Side-chain swaps in a nanobody against SCO1

The target is the SCO1 protein of Acaryochloris thomasi.

Target sequence: MLSSQPVTSQISKPQLFWAVPAFSLQDQDQHTLRQKDLLGQVWVASFIYTSCPDVCPLITRQMAALRDALATSNLLGDSVRLVSFSVDPRRDTPSVLRRYAQDFDAENVQEWSFVTGKPAQMLQLLTEGFHLIVEPNVQAVSGEQSQTHSAATDEIAHSNRAMVIDRCGQVRAIHPVLDPERFRQLVTDLNSVVQEASDCAATVG

Starting nanobody, numbered sequentially: QVQLQESGGGLVQAGGSLRLSCAVSGITFSKYQMYWYRQAPGKQRELVAIIYKSGTTYYADSAKGRFTISRDNTKNTVYLQMDNLKPEDTAVYYCNAFRGSSDYWGQGTQVTVSS

Modelled complex:
Amino acid sequence: MLSSQPVTSQISKPQLFWAVPAFSLQDQDQHTLRQKDLLGQVWVASFIYTSCPDVCPLITRQMAALRDALATSNLLGDSVRLVSFSVDPRRDTPSVLRRYAQDFDAENVQEWSFVTGKPAQMLQLLTEGFHLIVEPNVQAVSGEQSQTHSAATDEIAHSNRAMVIDRCGQVRAIHPVLDPERFRQLVTDLNSVVQEASDCAATVG
Amino acid sequence: QVQLQESGGGLVQAGGSLRLSCAVSGITFSKYQMYWYRQAPGKQRELVAIIYKSGTTYYADSAKGRFTISRDNTKNTVYLQMDNLKPEDTAVYYCNAFRGSSDYWGQGTQVTVSS
């Protein structure tokens, strides 16, 4: 739902939440993606892991629907990117994420990146930078625990929400993507952010 | 015309087994991810299992160790082998085919597990 309306009518203005902090992560093609590489583009963050025991596969499914809508509107890649952050980087290596991306027809990293990194750095980024909630990693208990880590200390950040980030690196909208009404609101907010002026005069950080 | 036809449901005693099938036509089946969902009376529909087009599988906690999803791309069919069935597995089971914005559902097959 990407459209414009008469300028004399009401215009929805997404909020300004916080700045996305600097990061340096690896995508599914083993290339480095840094926060500064996304400046100048609008992008949507989601948070997944490929072995999620609950609804996380449905999150990626919704992101694929968003990807198709963006492609239909000729916004995908140059104007809007998707970035899915692994919340379980021990299991989600670049090669695992590449296979996962292929399952969702997401072979072009400039359109949709799946990113991973060092577990401690990712946990810090997701909790302190994206304000996600920390939870025990139930998948680590089921299979990987005995090799490298005790079950009691294996933690992940988790969220059903996606976040719209503007060209200046500011989080502008946050919505749970598995709620159809809130997903529609996410698309609406994304459209509003895409139509904003490109300058970053209001940047606070 | 896209059609998803589930079969293999029925009445089974606790501890028993059933194998569900979903025959798919009207799409390029090998490019789709296949899902099984279920919905018990008075409850919301819940995910049971996924088989990605690559063949990688995923199981909800309620299904792990008891259910096995598989696919046969030459027959355009996805299967759900359900072992050690419990009364709480009683539900209508739905097949779902997904790719990007394409989302097709079968009409469901009833599974009833008696105690």
């Amino acid at each position: 739902m990407l459209s414009s309306q008469p300028v004399t009518s009401q215009i929805s203005k997404p909020q300004l939440f916080w700045a996305v902090p600097a990061f340096s992560l690896q995508d599914q093609d083993q290339h480095t993606l840094r926060q500064k590489d996304l400046l100048g583009q609008v992008w949507v963050a989601s948070f997944i892991y490929t072995s999620c025991p609950d609804v996380c596969p449905l999150i990626t499914r919704q992101m694929a629907a968003l990807r198709d809508a963006l492609a239909t509107s000729n916004l995908l890649g140059d104007s809007v990117r998707l970035v899915s952050f692994s919340v379980d980087p021990r299991r989600d290596t670049p090669s695992v994420l590449r296979r996962y991306a292929q399952d969702f027809d997401a072979e072009n990293v400039q359109e949709w990146s799946f990113v991973t990194g060092k577990p401690a750095q990712m946990l810090q980024l997701l909790t302190e930078g994206f304000h996600l909630i920390v939870e025990p990693n139930v998948q680590a208990v089921s299979g990987e625990q005995s090799q490298t880590h005790s079950a009691a200390t294996d933690e992940i950040a988790h969220s059903n929400r996606a976040m719209v980030i503007d060209r200046c690196g500011q989080v502008r909208a946050i919505h749970p993507v598995l709620d159809p009404e809130r997903f529609r609101q996410l698309v609406t907010d994304l459209n509003s952010v895409v139509q904003e002026a490109s300058d970053c005069a209001a940047t606070v950080g | 015309q896209v059609q998803l036809q589930e079969s293999g449901g029925g009445l089974v005693q606790a501890g028993g087994s059933l194998r569900l099938s979903c025959a798919v036509s009207g799409i390029t089946f090998s490019k789709y991810q296949m899902y099984w969902y279920r919905q018990a009376p008075g409850k919301q529909r819940e995910l049971v299992a996924i088989i990605y087009k690559s063949g990688t599988t995923y199981y909800a906690d309620s299904a792990k160790g008891r259910f096995t999803i598989s696919r046969d791309n030459t027959k355009n069919t996805v299967y759900l082998q359900m072992d050690n069935l419990k009364p709480e597995d009683t539900a209508v089971y739905y097949c779902n085919a997904f790719r990007g914005s394409s989302d097709y559902w079968g009409q469901g097959t009833q599974v009833t597990v008696s105690s």

All structures, and all judgments of whether binding rises, falls or holds, are computed rather than measured.

The first variant puts lysine in place of the binder's Ser54, a CDR2 residue that hydrogen-bonds to target Asp103 through both backbone and side chain. Scoring suggests much poorer binding. Lysine is probably ill suited to copying the short hydroxyl bond, but no reliable complex emerges, so the cause stays open.

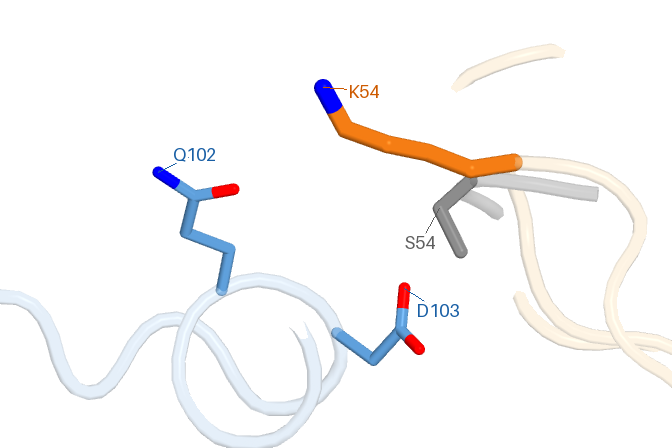
Lysine in place of Ser54 near target Gln102 and Asp103, with the old side chain gray, the new one orange and target residues blue. In every panel, a dashed line is a polar contact in that particular model; the text follows the consensus of the predictions, so the two can differ.

Next is valine in place of Phe98, in CDR3, whose ring lies against target Arg61, Ala64 and Phe104. Predicted affinity increases greatly, and this becomes the running best. Valine touches only Arg61, while binder Tyr37 gains a hydrogen bond to that arginine and binder Tyr58 now rests against target Asp54. The smaller side chain may let its neighbours settle more snugly onto the target.

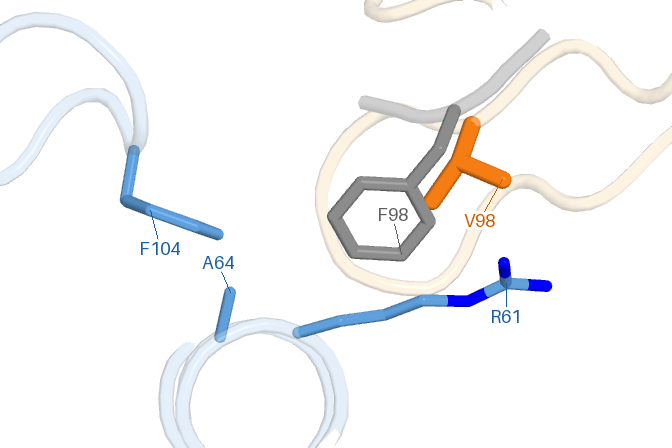
Valine in place of Phe98, with target Arg61, Ala64 and Phe104.

Glutamate in place of Tyr35 comes with methionine in place of Tyr58 and tryptophan in place of Arg99. Tyr35, in CDR1, leans on target Arg61; Tyr58, in CDR2, covers target Pro53, Asp54 and Pro57; and Arg99, in CDR3, forms a salt bridge with target Asp105. The trio is predicted to hurt binding badly. No dependable pose is found, and losing either ring or the charge pair could be responsible.

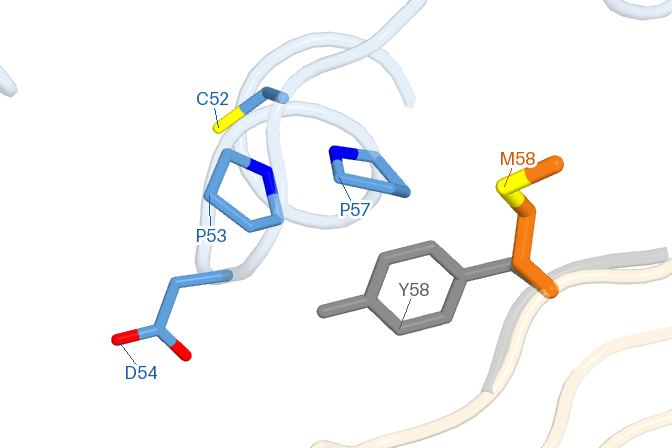
Methionine in place of Tyr58, overlaid on the earlier pose beside target Cys52, Pro53, Asp54 and Pro57.

Another variant has arginine in place of Tyr35, isoleucine in place of Ser54 and valine in place of Gly100. The first two contact target Arg61 and Asp103 respectively, while the CDR3 glycine only grazes the helix around target Ala64. The model rates it worse than the running best. The binder docks differently, with Arg35 bonding to the backbone of target His131, Val100 meeting target His158 and Asn160, and Ile54 lacking a steady partner. Repulsion between Arg35 and target Arg61 is one possible cause.

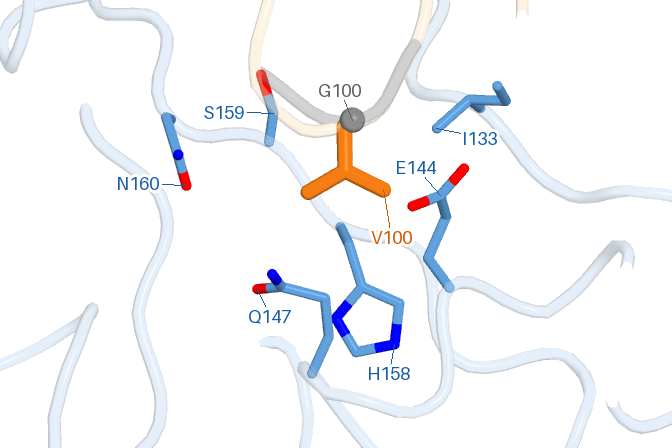
Valine in place of Gly100, with the old binder overlaid on the new pose near target His158, Ser159 and Asn160.

Arginine goes in place of Ser101, a CDR3 residue that touches target Ala65 and bonds to target Asp68 through backbone and hydroxyl. Expected affinity decreases as a result. Arginine keeps the backbone bond and reaches target Ala69, but forms no salt bridge with Asp68. Its extra packing apparently fails to repay the lost hydroxyl bond.

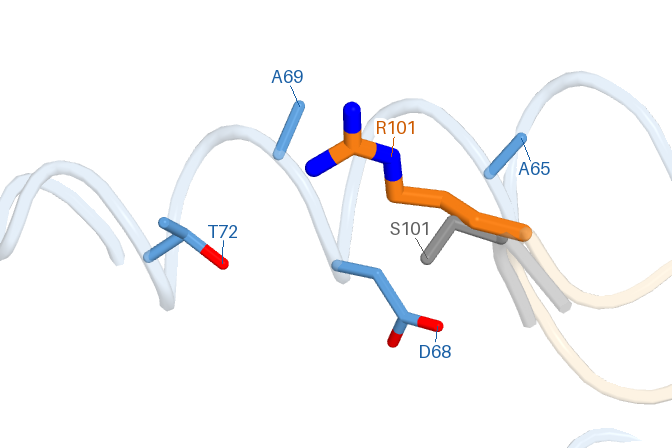
Arginine in place of Ser101, with target Ala65, Asp68, Ala69 and Thr72.

Arginine in place of Ser101 returns alongside leucine in place of Tyr52 and tyrosine in place of Ser54. In CDR2, Tyr52 lies on target Asp103 and Phe104; the serines bond to target Asp68 and Asp103 respectively. Scoring suggests better binding, and all three swaps carry forward. Leu52 adds contact with target Tyr100, and Tyr54 rests on target Gln102 and Asp103, keeping the backbone bond. Binder Tyr58 shifts its hold from target Asp54 toward Thr50. Since Arg101 alone was unfavorable, the gain probably comes from one or both CDR2 swaps.

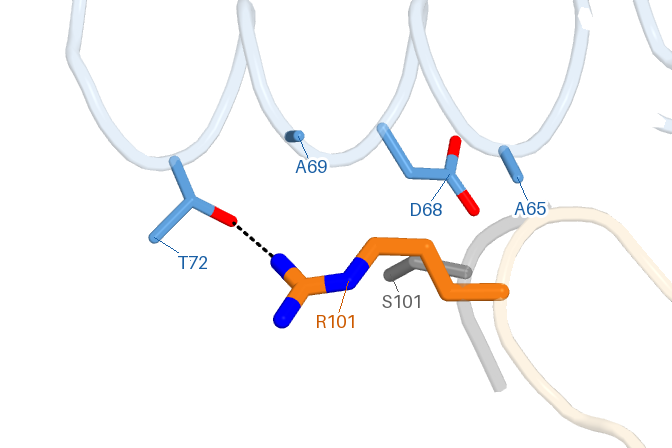
Arginine in place of Ser101 in this combination, near target Ala65, Asp68, Ala69 and Thr72.

Asparagine is tried in place of the binder's own Asp103, the CDR3 salt-bridge partner of target Arg61. Predicted affinity is maintained, and the running best stays. The amide still hydrogen-bonds to Arg61, suggesting that a polar partner suffices without a full charge.

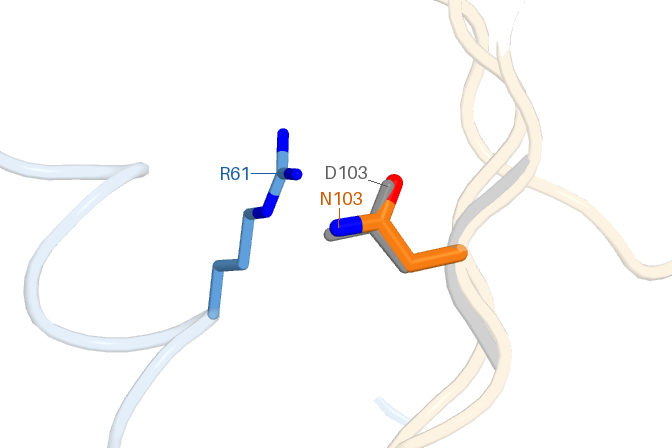
Asparagine in place of binder Asp103, with target Arg61.

Then comes arginine in place of Ser102, a CDR3 residue with no lasting target contact. The swap seems binding-neutral in the model and is not kept. Arginine finds no partner either, which probably explains the indifference.

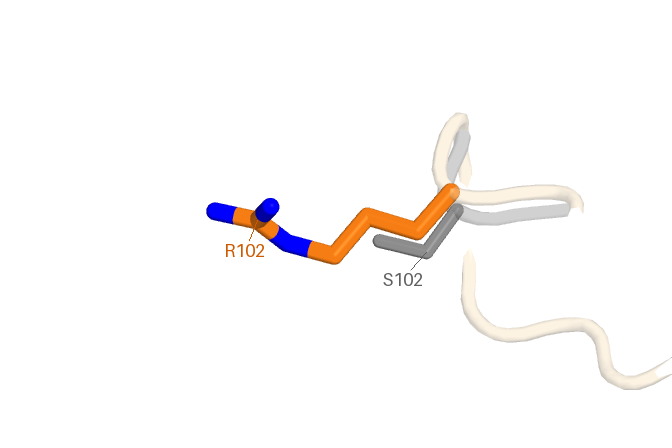
Arginine in place of Ser102, with no target residue close enough to draw.

Glutamate in place of Tyr35 is now joined by isoleucine in place of Tyr58 and tyrosine in place of binder Asp103. Tyr35 touches target Leu58 and Arg61, Tyr58 spans target Thr50, Cys52 and Pro57, and the aspartate pairs with Arg61. The variant performs far worse than the running best in prediction, with no trustworthy pose. Stripping ring packing and a salt bridge together may leave too little to anchor the binder.

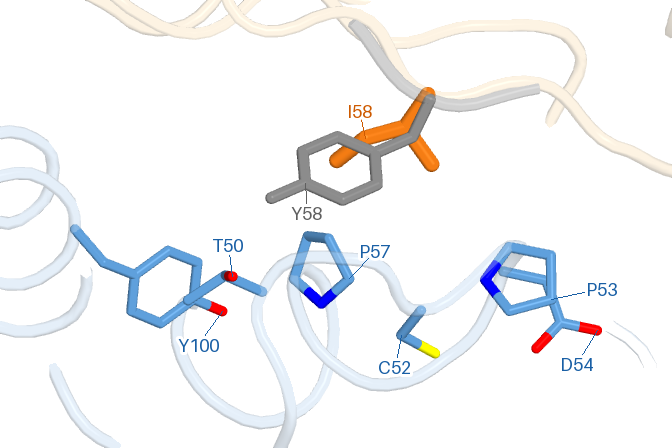
Isoleucine in place of Tyr58, overlaid on the earlier pose near target Thr50, Cys52, Pro53 and Pro57.

A further variant combines glutamate in place of Tyr35, phenylalanine in place of Tyr54 and tryptophan in place of Tyr59. Tyr35 sits on target Leu58 and Arg61, Tyr54 on target Gln102 and Asp103, and Tyr59, in CDR2, just brushes target Pro53. Computed affinity decreases. Phe54 preserves its contacts and Trp59 remains marginal. Glu35 makes a salt bridge with Arg61, but binder Asn96 loses its bond to that arginine and binder Gln33 releases target Asp103 and Phe104. The new charge pair may cost more in surrounding contacts than it brings.

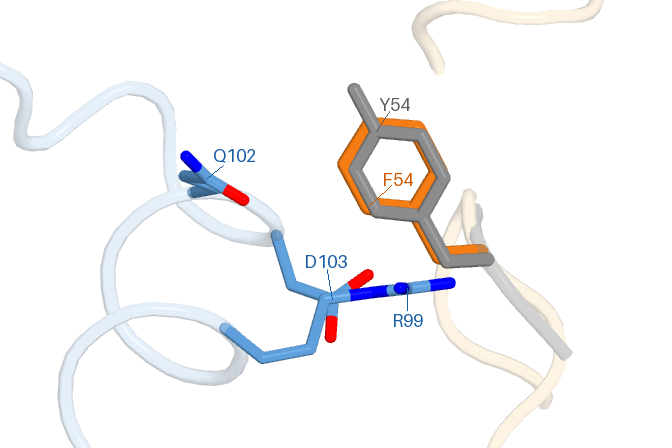
Phenylalanine in place of Tyr54, with target Arg99, Gln102 and Asp103.

Glycine in place of Tyr35 accompanies leucine in place of Ile50 and threonine in place of Gly100. The tyrosine contacts target Leu58 and Arg61, Ile50 in CDR2 touches target Pro57, and Gly100 skims the target helix. Scoring suggests much poorer binding. Leu50 still meets Pro57 and Thr100 bonds to target Arg67 and Asp105, but Gly35 holds nothing. Binder Tyr37, Leu47 and Leu52 lose contacts with target Arg61, Leu58 and Phe104 respectively. The gap left by the ring plausibly loosens this region.

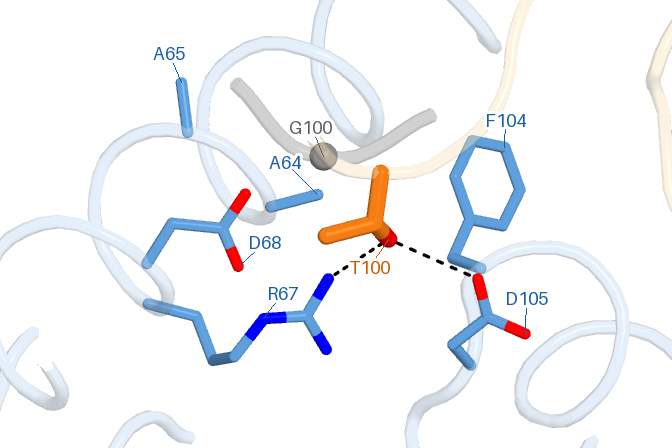
Threonine in place of Gly100, with nearby target residues including Arg67, Asp68 and Asp105.

Serine in place of Tyr54, isoleucine in place of Tyr58 and aspartate in place of Val98 arrive together. The old residues meet the target at Gln102 and Asp103, at Thr50, Cys52 and Pro57, and at Arg61, respectively. Predicted affinity drops sharply. The binder adopts another pose, where Asp98 pairs with target Arg161, Ile58 touches target Trp18 and His131, and Ser54 has no stable contact. Losing the ring at 58 or the nonpolar residue at 98 may undermine the original fit.

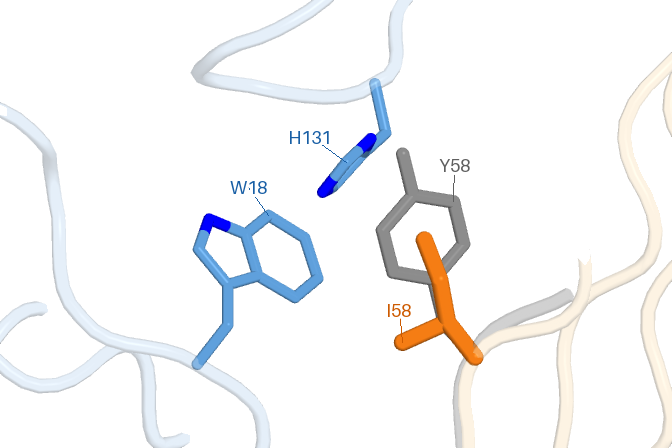
Isoleucine in place of Tyr58, with the old binder overlaid on the new pose beside target Trp18 and His131.

Serine in place of Tyr54 is also tried with asparagine in place of Gln33 and serine in place of Arg101. Gln33, in CDR1, bonds to the backbone of target Asp103 and touches Phe104; Tyr54 lies on target Gln102 and Asp103, and Arg101 along target Ala65, Asp68 and Ala69. The set is predicted to help binding and becomes the running best. Asn33 retains the backbone bond without touching Phe104, and the serines regain their hydroxyl bonds to target Asp103 and Asp68. Those restored bonds are a likely explanation, though no swap is isolated.

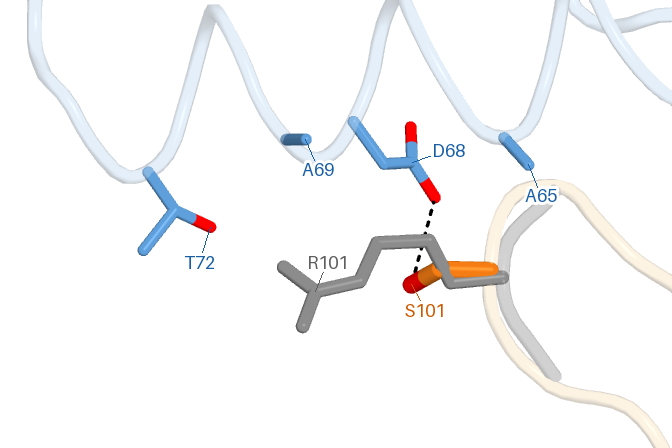
Serine in place of Arg101, with target Ala65, Asp68, Ala69 and Thr72.

Glycine in place of Leu52 is combined with arginine in place of both Gly100 and Ser101. Leu52 nestles against target Tyr100, Asp103 and Phe104, Gly100 passes lightly by target Arg67, and Ser101 bonds to target Asp68. The model ranks this variant far below the running best and cannot place it reliably. Glycine removes hydrophobic packing, and Arg100 might crowd or repel Arg67.

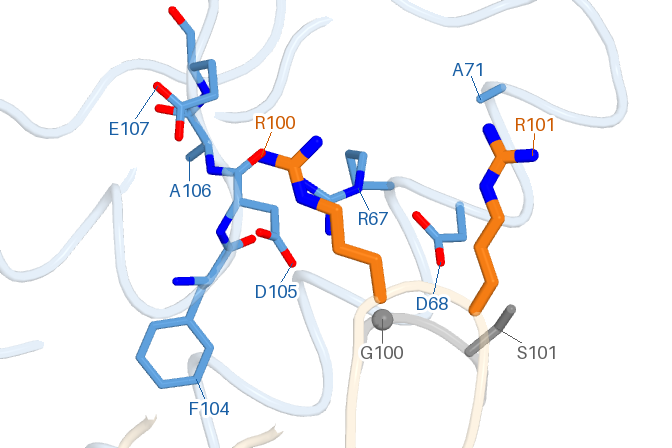
Arginine in place of Gly100 and Ser101, overlaid on the earlier pose near target Arg67, Asp68 and Asp105.

Lysine in place of Asn33 comes with arginine in place of Asn96, in CDR3, and threonine in place of Ser101. The old residues hydrogen-bond to target Asp103, Arg61 and Asp68 respectively. Expected affinity falls steeply, and no convincing complex forms. Placing Arg96 opposite the like-charged Arg61 is a plausible cause, but the other swaps could contribute.

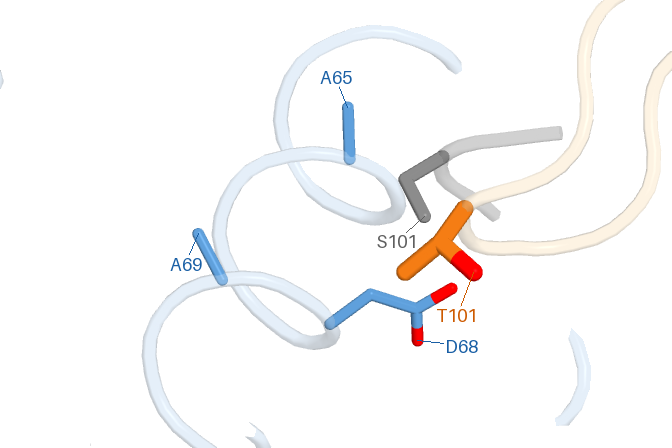
Threonine in place of Ser101, overlaid on the earlier pose with target Ala65, Asp68 and Ala69.

Lysine in place of Ser54 reappears with lysine in place of Tyr59 and methionine in place of Asn96. Ser54 bonds to target Asp103, Tyr59 hardly reaches target Pro53, and Asn96 bonds to target Arg61. Scoring suggests much poorer binding. Lys54 keeps the backbone bond but makes no salt bridge, Met96 merely rests on Arg61, and Lys59 stays peripheral. Trading side-chain hydrogen bonds for simple packing probably contributes.

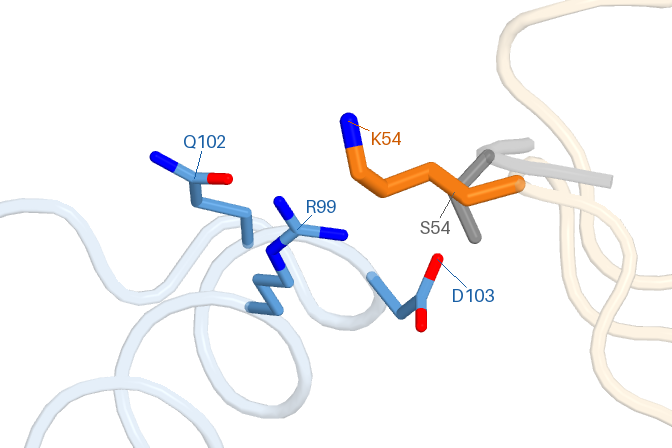
Lysine in place of Ser54 in this combination, with target Arg99, Gln102 and Asp103.

The overall best carries asparagine in place of Gln33, leucine in place of Tyr52 and valine in place of Phe98. Its interface is confidently modelled, and it is predicted to bind far better than the start.

Final sequence: QVQLQESGGGLVQAGGSLRLSCAVSGITFSKYNMYWYRQAPGKQRELVAIILKSGTTYYADSAKGRFTISRDNTKNTVYLQMDNLKPEDTAVYYCNAVRGSSDYWGQGTQVTVSS

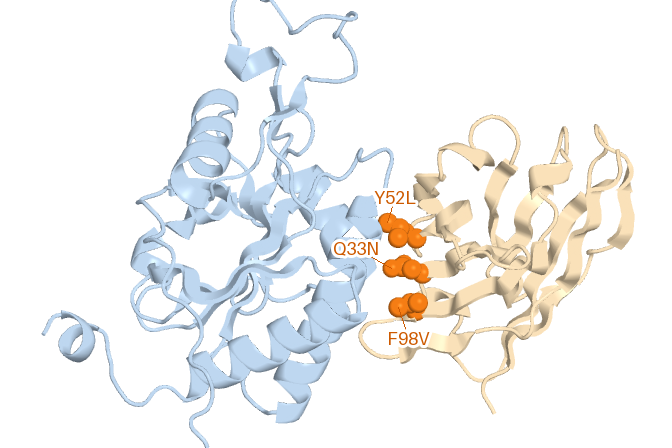
The final complex, with the target pale blue, the binder pale orange and side chains that differ from the start as orange spheres.

The predictions favor a binder that surrounds target Arg61 with tyrosine at 35, asparagine at 96, a compact valine at 98 and aspartate or asparagine at 103. Of these, only valine is shown to bring a gain on its own. Binder Ile50 and Tyr58 cover target Pro57, and Leu52 fits against target Tyr100 and Phe104. Short polar side chains suit the target's aspartates: Asn33 and Ser54 at Asp103, and Ser101 at Asp68. Binder Lys53 and Arg99 supply salt bridges to target Asp105, while position 102 appears to contribute little.

The predictions discourage lysine at 54 and arginine at 101, despite the nearby acids. Every variant that replaces Tyr35, Tyr58, Asn96 or Gly100 also fares worse, though always with other swaps present. The cautious reading is to keep both rings, leave 100 small and avoid positive charge facing target Arg61.